Client: The target is a bacterial RidA family protein: MGDTIYVAGTVGFEYDTKTISDDPAEQTRQTFRNIESALAEIGSSFSDVVRMITYYTDQNDWDAIGEVLREQLKDVRPVNAGARVGLFDPRKVEISAIAVRKSI

The starting nanobody is: QVQLVESGGGLVQAGGSLRLSCAASGSDGGFRKKGWYRQAPGKQRELVAVIFRPPIVAYADSVEGRSTISSDNAKNTVYLQLSSLKPEDTAVYYCNARDGKGRGSLKGEAYWGQGTQVTVSS

Computed backbone of the complex, before any changes:
């Protein structure tokens, strides 16, 4: 029996330094690090992620963001979608995820 | 010595709301994970909501869309707002935290509160 967990929208802030990159690709990488660290704390990992939504602000950033998504998800195949939205500066990307923790 | 003290539980009618609080003492506030679990009689303890370090939040399916977890680091307190309460939300709600000492997910010590009862009547 698995538990379904909703990871709320997560951005690419580096908590310890209180900084965020100007680079949308690096914001995306940091967002993945933040989500992966959080999932690990509850005994989960990206292999449990079944759905992602990637929110972004500037269509010109999408190629860079998408390259990171493809790189980070090459061994994990969640249902993934992108949506262009407004985010408060300096956030360029926000990701939400649904994970299903597996028993055994 | 770290202690977690829950408050804000009680009896509420279905459709109502509650705000649970968990105050931590004996800590400098460097928790890697803070959150809420709950346990109904005869059931296993289950995740409700957690806030991580960095500040990422996650919710169990059963409360997604009707709950908000937040933290006030200056007060070393974590909050859980529950709305649209249902009888199946009746449980003892436990505060949980893991400190940030060392690196690696299992290096820090986990702490639990004594629990606060939430009872939802129809």
């Amino acid at each position: 029996m698995g538990d379904t967990i909703y990871v709320a929208g997560t951005v690419g802030f580096e908590y310890d330094t209180k900084t965020i990159s100007d680079d949308p690709a690096e914001q995306t990488r940091q967002t993945f690090r933040n989500i992966e660290s959080a999932l690990a704390e509850i005994g989960s990992s990206f292999s449990d992620v079944v759905r992602m939504i990637t929110y972004y602000t500037d269509q010109n950033d999408w190629d860079a963001i998408g390259e990171v998504l493809r790189e980070q998800l090459k061994d994990v195949r969640p249902v993934n979608a992108g949506a262009r939205v407004g985010l408060f500066d300096p956030r360029k990307v926000e990701i939400s995820a649904i994970a299903v923790r597996k028993s055994i | 010595q770290v202690q977690l003290v829950e408050s804000g539980g009680g009896l509420v009618q279905a459709g109502g709301s509650l705000r649970l609080s968990c105050a931590a003492s004996g800590s400098d506030g460097g928790f890697r994970k803070k959150g809420w679990y709950r346990q109904a009689p005869g059931k296993q303890r289950e995740l409700v909501a957690v806030i991580f370090r960095p500040p990422i939040v996650a919710y169990a399916d059963s409360v997604e869309g009707r709950s908000t977890i937040s933290s006030d680091n200056a007060k070393n307190t974590v909050y859980l707002q529950l709305s649209s309460l249902k009888p199946e939300d009746t449980a003892v709600y436990y505060c949980n935290a893991r400190d940030g000492k060392g690196r690696g997910s299992l290096k820090g010590e986990a702490y639990w509160g004594q629990g606060t009862q939430v009872t939802v009547s129809s």

How does it sit?

Consultant: Numbering each chain sequentially, the binder's CDR2 lies along a target strand, with Val57, Tyr59 and framework Asp61 making backbone hydrogen bonds to the target's Ala8, Tyr6 and Thr4. The binder's Phe52 and Ile56 rest against a helix bearing Asn34, Ala38, Glu41 and Ile42. Its Pro54 and Pro55 meet the target's loop residue Tyr15, and Arg32 in CDR1 forms a salt bridge with Glu41. All structures and outcomes here are computed predictions, untested by experiment.

Client: What does Ile56Phe in the binder's CDR2 do?

Consultant: The modelled interaction gets much weaker. Ile56 nestles against the target's Thr10, Asn34 and Ala38, whereas the variant cannot be placed reliably. An aromatic ring is probably too bulky for that space.

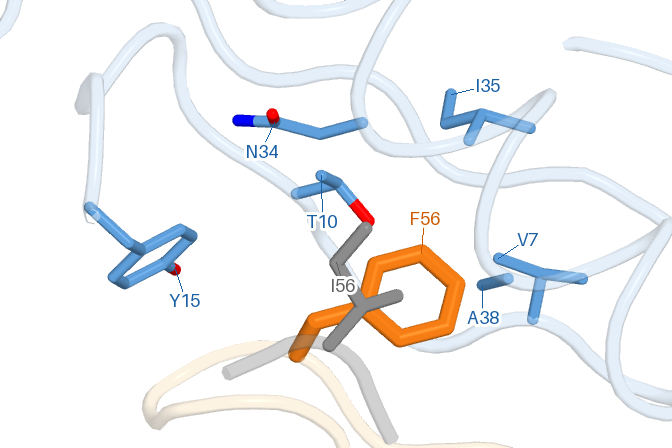
Ile56Phe near the target's Thr10, Asn34 and Ala38, with the old side chain gray, the new one orange and target residues blue. In every panel, a dashed line is a polar contact in that particular model; some don't hold up in repeat predictions, and the text doesn't count them.

Client: And Arg53Asn, in the same loop?

Consultant: It is a poorer predicted binder. Arg53 has no consistent target contact, and the variant's position is uncertain, so contacts do not explain the loss.

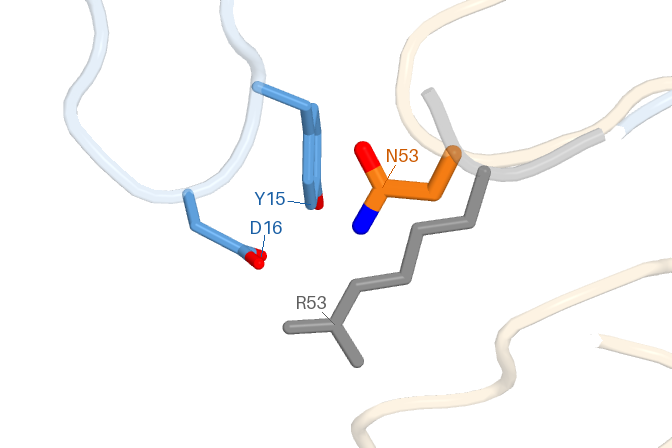
Arg53Asn laid onto the earlier design's pose, near the target's Tyr15 and Asp16.

Client: What about Phe52Tyr next door?

Consultant: That is predicted to diminish binding sharply. Phe52 covers the target's Ala38, Glu41 and Ile42, while the tyrosine variant finds no dependable arrangement. The added hydroxyl may be hard to accommodate against this partly nonpolar helix face.

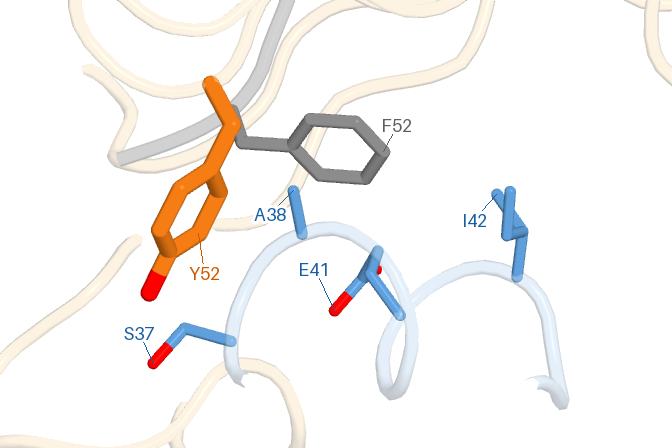
Phe52Tyr beside the target's Ala38, Glu41 and Ile42.

Client: How does Tyr59Phe, on the paired stretch of CDR2, fare?

Consultant: Predicted binding is essentially unchanged, so the starting design remains the running best. The backbone hydrogen bond to the target's Tyr6 survives, and phenylalanine also leans on that residue. The lost hydroxyl seems dispensable.

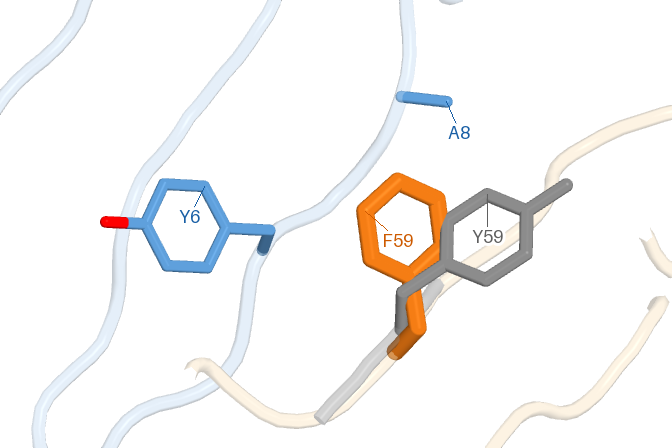
Tyr59Phe with the target's Tyr6 and Ala8.

Client: What happens with Arg32Tyr in CDR1?

Consultant: It is computed to be unfavorable. Arg32 lies against the target's Glu41 and pairs with its negative charge. Neutral tyrosine cannot form that salt bridge, which may be why the variant has no clear placement.

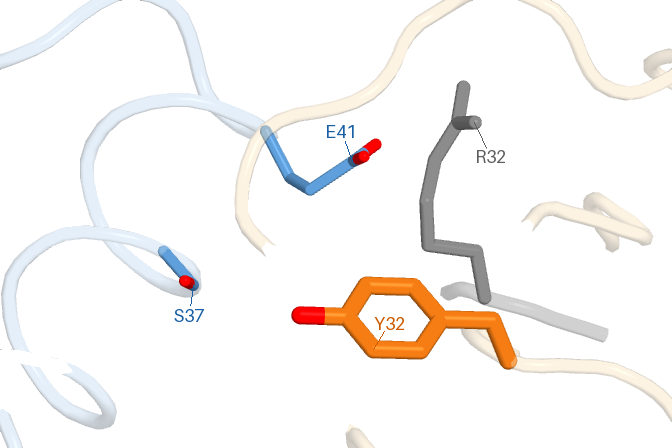
Arg32Tyr near the target's Ser37 and Glu41.

Client: Back at position 59, what about Tyr59Ile?

Consultant: The modelled interaction stays about level, and the replacement is not kept. The backbone bond to the target's Tyr6 persists. Elsewhere, the binder's Lys33 gains a hydrogen bond to the Glu41 backbone and its Leu47 reaches Ile42, without net benefit. Position 59 appears to work mainly through its backbone.

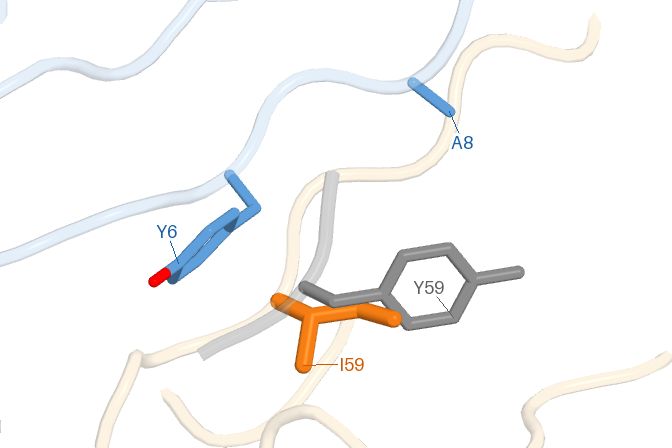
Tyr59Ile with the target's Tyr6 and Ala8.

Client: And Ile56Leu?

Consultant: This variant is a poorer predicted binder, with no trustworthy placement to compare against isoleucine's contacts at the target's Thr10, Asn34 and Ala38. Leucine is the same size but branches farther from the backbone, so shape probably matters here.

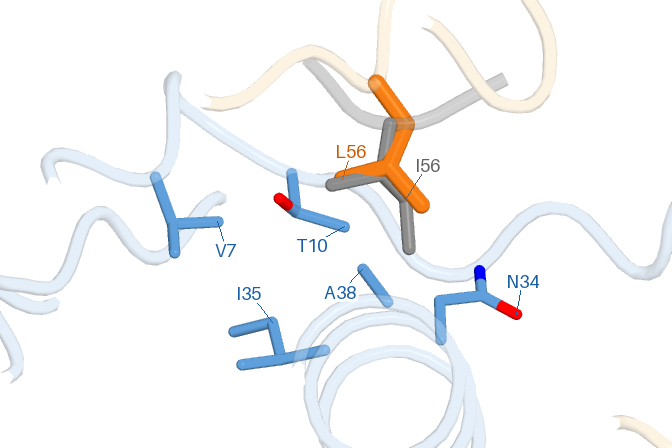
Ile56Leu near the target's Thr10, Asn34 and Ala38.

Client: What does Val57Lys in CDR2 do?

Consultant: It is predicted to boost binding and becomes the running best. Both residues make the same backbone hydrogen bond to the target's Ala8, and the binder's Leu47 now touches Ile42. That contact also appears with Tyr59Ile without helping, so the cause of the gain is unclear.

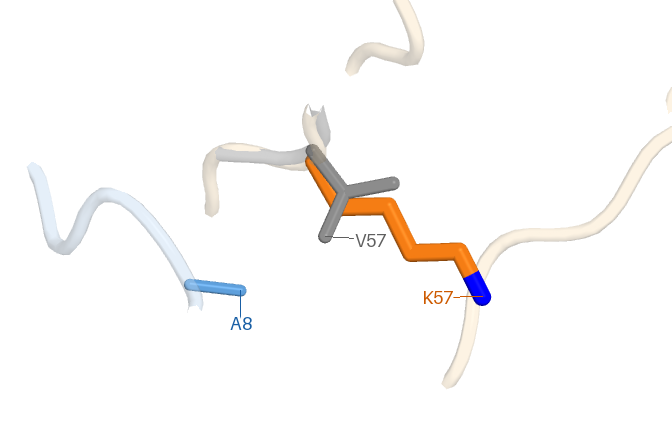
Val57Lys beside the target's Ala8.

Client: With Lys57 in place, what about Pro55Val?

Consultant: The modelled interaction gets far weaker. Valine still meets the target's Tyr15, but the binder's Arg32 no longer lies snugly against Glu41, Phe52 loses Ile42, and Ile56 loses Ala38. Proline's rigid ring plausibly holds the loop in a shape that seats those other residues.

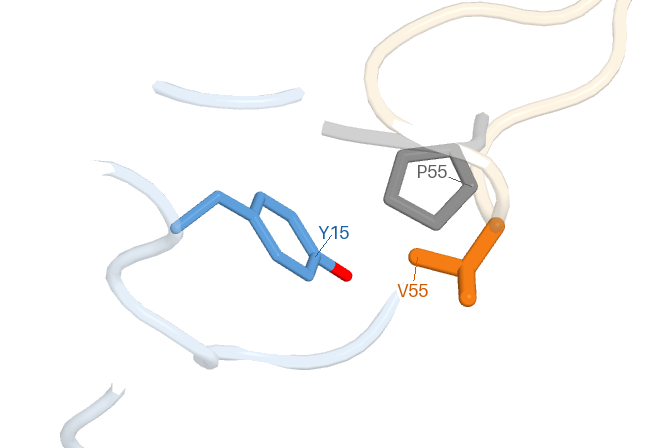
Pro55Val beside the target's Tyr15.

Client: How about Arg98Tyr in CDR3?

Consultant: It is computed to be strongly unfavorable. Arg98 only grazes the target's Glu41, yet the variant has no reliable position. So faint a contact explains little, though positive charge near that glutamate may matter.

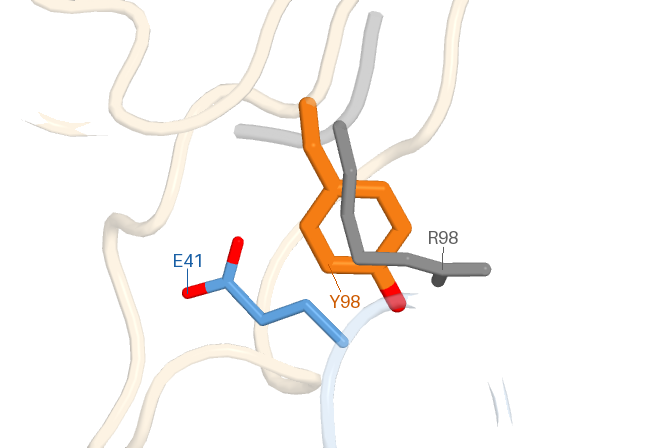
Arg98Tyr near the target's Glu41.

Client: What comes of Ile56Val?

Consultant: It is a better predicted binder, and Val56 joins Lys57 in the running best. Valine keeps the contacts with the target's Asn34 and Ala38 while giving up Thr10. Taken with phenylalanine and leucine, this suggests a tight space that suits a small side chain branched near the backbone.

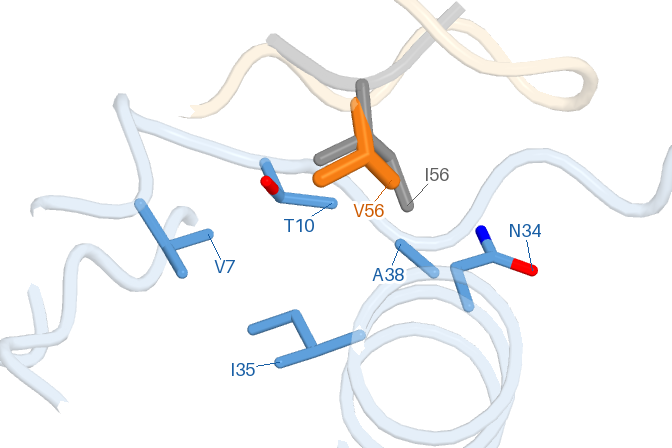
Ile56Val near the target's Thr10, Asn34 and Ala38.

Client: What does Arg53Asn do on this background?

Consultant: Again it is predicted to diminish binding. Arg53 now rests against the target's Tyr15, but so does asparagine. Arginine's length or charge may help in ways the contacts do not reveal.

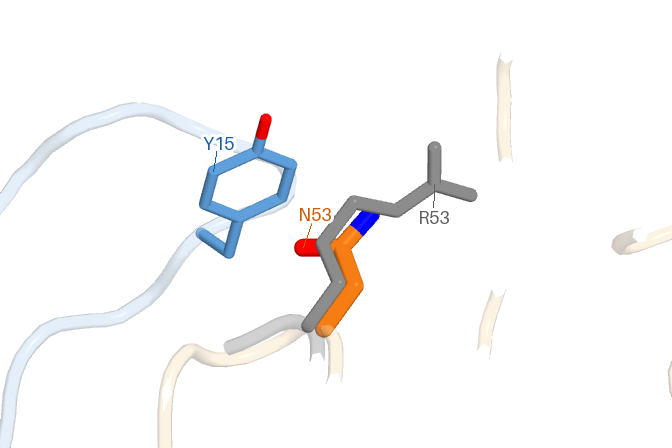
Arg53Asn beside the target's Tyr15.

Client: And Phe52Trp?

Consultant: The modelled interaction gets much weaker. Tryptophan keeps the target's Ala38 and Glu41 but trades Ile42 for Ser37. The binder also gains contacts from Val56 to Thr10 and Ala58 to Val7, plus a salt bridge from Arg98 to Glu41. These do not compensate, perhaps because the larger ring fits the helix badly.

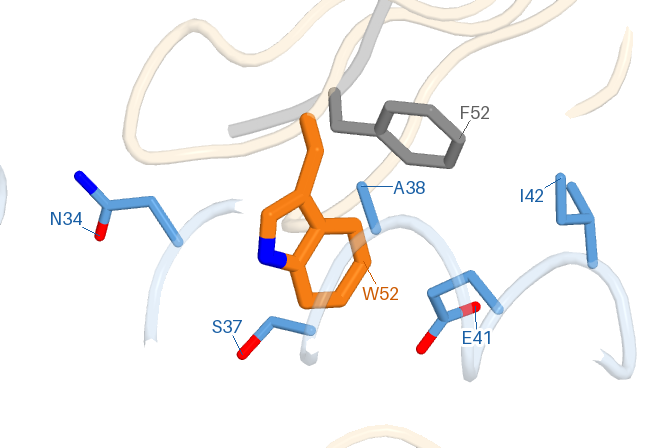
Phe52Trp with the target's Ser37, Ala38, Glu41 and Ile42.

Client: What about Phe52Gln?

Consultant: That is a far poorer predicted binder. Glutamine touches the target's Ser37 and Ala38 and hydrogen-bonds to the Ala38 backbone, but loses Glu41 and Ile42. The binder's Lys33 and Arg98 engage Glu41, and Ala58 meets Val7. Even so, a polar amide seems a poor substitute for nonpolar cover here.

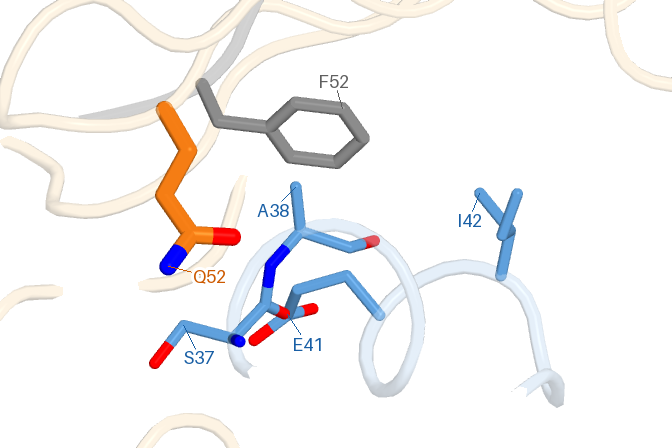
Phe52Gln with the target's Ser37, Ala38, Glu41 and Ile42.

Client: How does Ala58Ile in CDR2 fare?

Consultant: It is computed to be favorable and is carried into the running best. Alanine only brushes the target's Ile5, Tyr6 and Val7. Isoleucine reaches Ile5 and Val7 on the strand and Ala38 and Ile42 on the helix, apparently filling a hydrophobic groove between them. The binder's Arg98 also gains a salt bridge to Glu41.

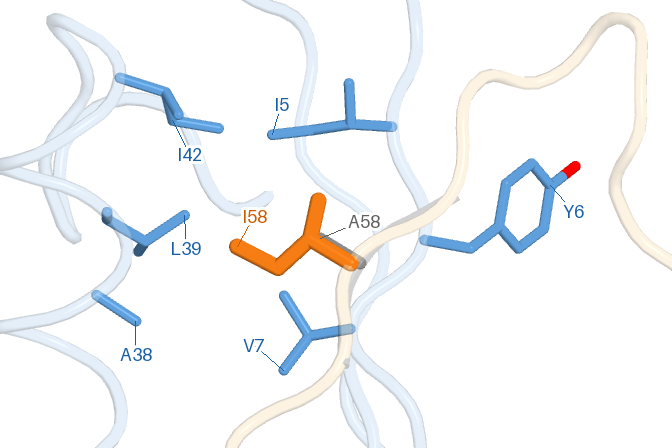
Ala58Ile among the target's Ile5, Val7, Ala38 and Ile42.

Client: And Phe52Val on that design?

Consultant: The modelled interaction gets stronger, making this the running best. Phe52 here touches the target's Ala38 and Glu41, and valine keeps both. The binder's Lys33 gains contact with Glu41, Val56 reaches Thr10, Pro54 shifts from Tyr15 to Phe13, and Arg53 loses a hydrogen bond to Tyr15. With Ile58 covering Ile42, a compact nonpolar residue may let the loop settle better, though valine is never tried without Ile58.

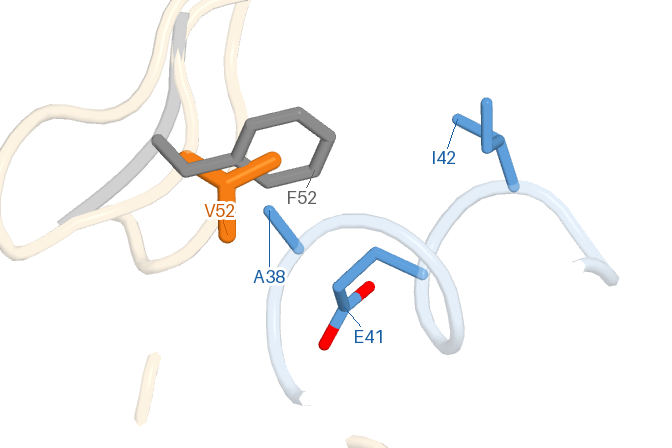
Phe52Val near the target's Ala38, Glu41 and Ile42.

Client: Which design is best overall?

Consultant: The one carrying Phe52Val/Ile56Val/Val57Lys/Ala58Ile, a far better predicted binder than the start, with a confidently modelled interface. Its sequence is: QVQLVESGGGLVQAGGSLRLSCAASGSDGGFRKKGWYRQAPGKQRELVAVIVRPPVKIYADSVEGRSTISSDNAKNTVYLQLSSLKPEDTAVYYCNARDGKGRGSLKGEAYWGQGTQVTVSS

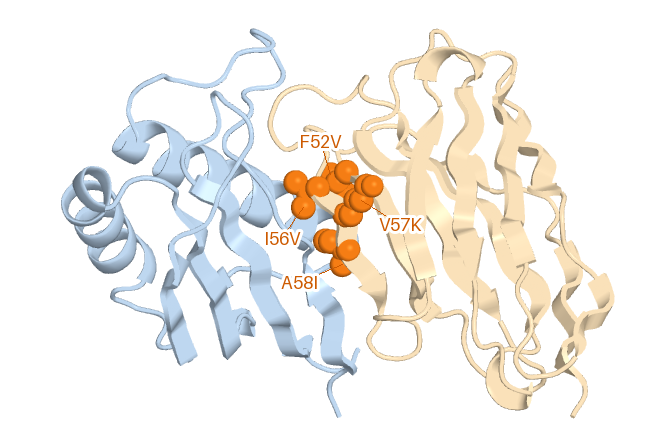
The whole final complex, with the target pale blue, the binder pale orange and side chains that differ from the start as orange spheres.

Client: So what does this target want from a binder?

Consultant: The predictions favor backbone pairing from binder positions 57, 59 and 61 to the target's Ala8, Tyr6 and Thr4. Lysine is preferred over valine at 57, while 59 accepts tyrosine, phenylalanine or isoleucine. Beside that pairing, they favor isoleucine at 58, lodged among the target's Ile5, Val7, Ala38, Leu39 and Ile42, with small nonpolar valines at 52 and 56 against the helix.

They also favor keeping the binder's Arg32 and Arg98 for salt bridges to Glu41, Arg53 beside Tyr15, and Pro55, probably for loop shape. The replacements to avoid are tyrosine, tryptophan or glutamine at 52, phenylalanine or leucine at 56, asparagine at 53, valine at 55, and tyrosine in place of either arginine facing Glu41.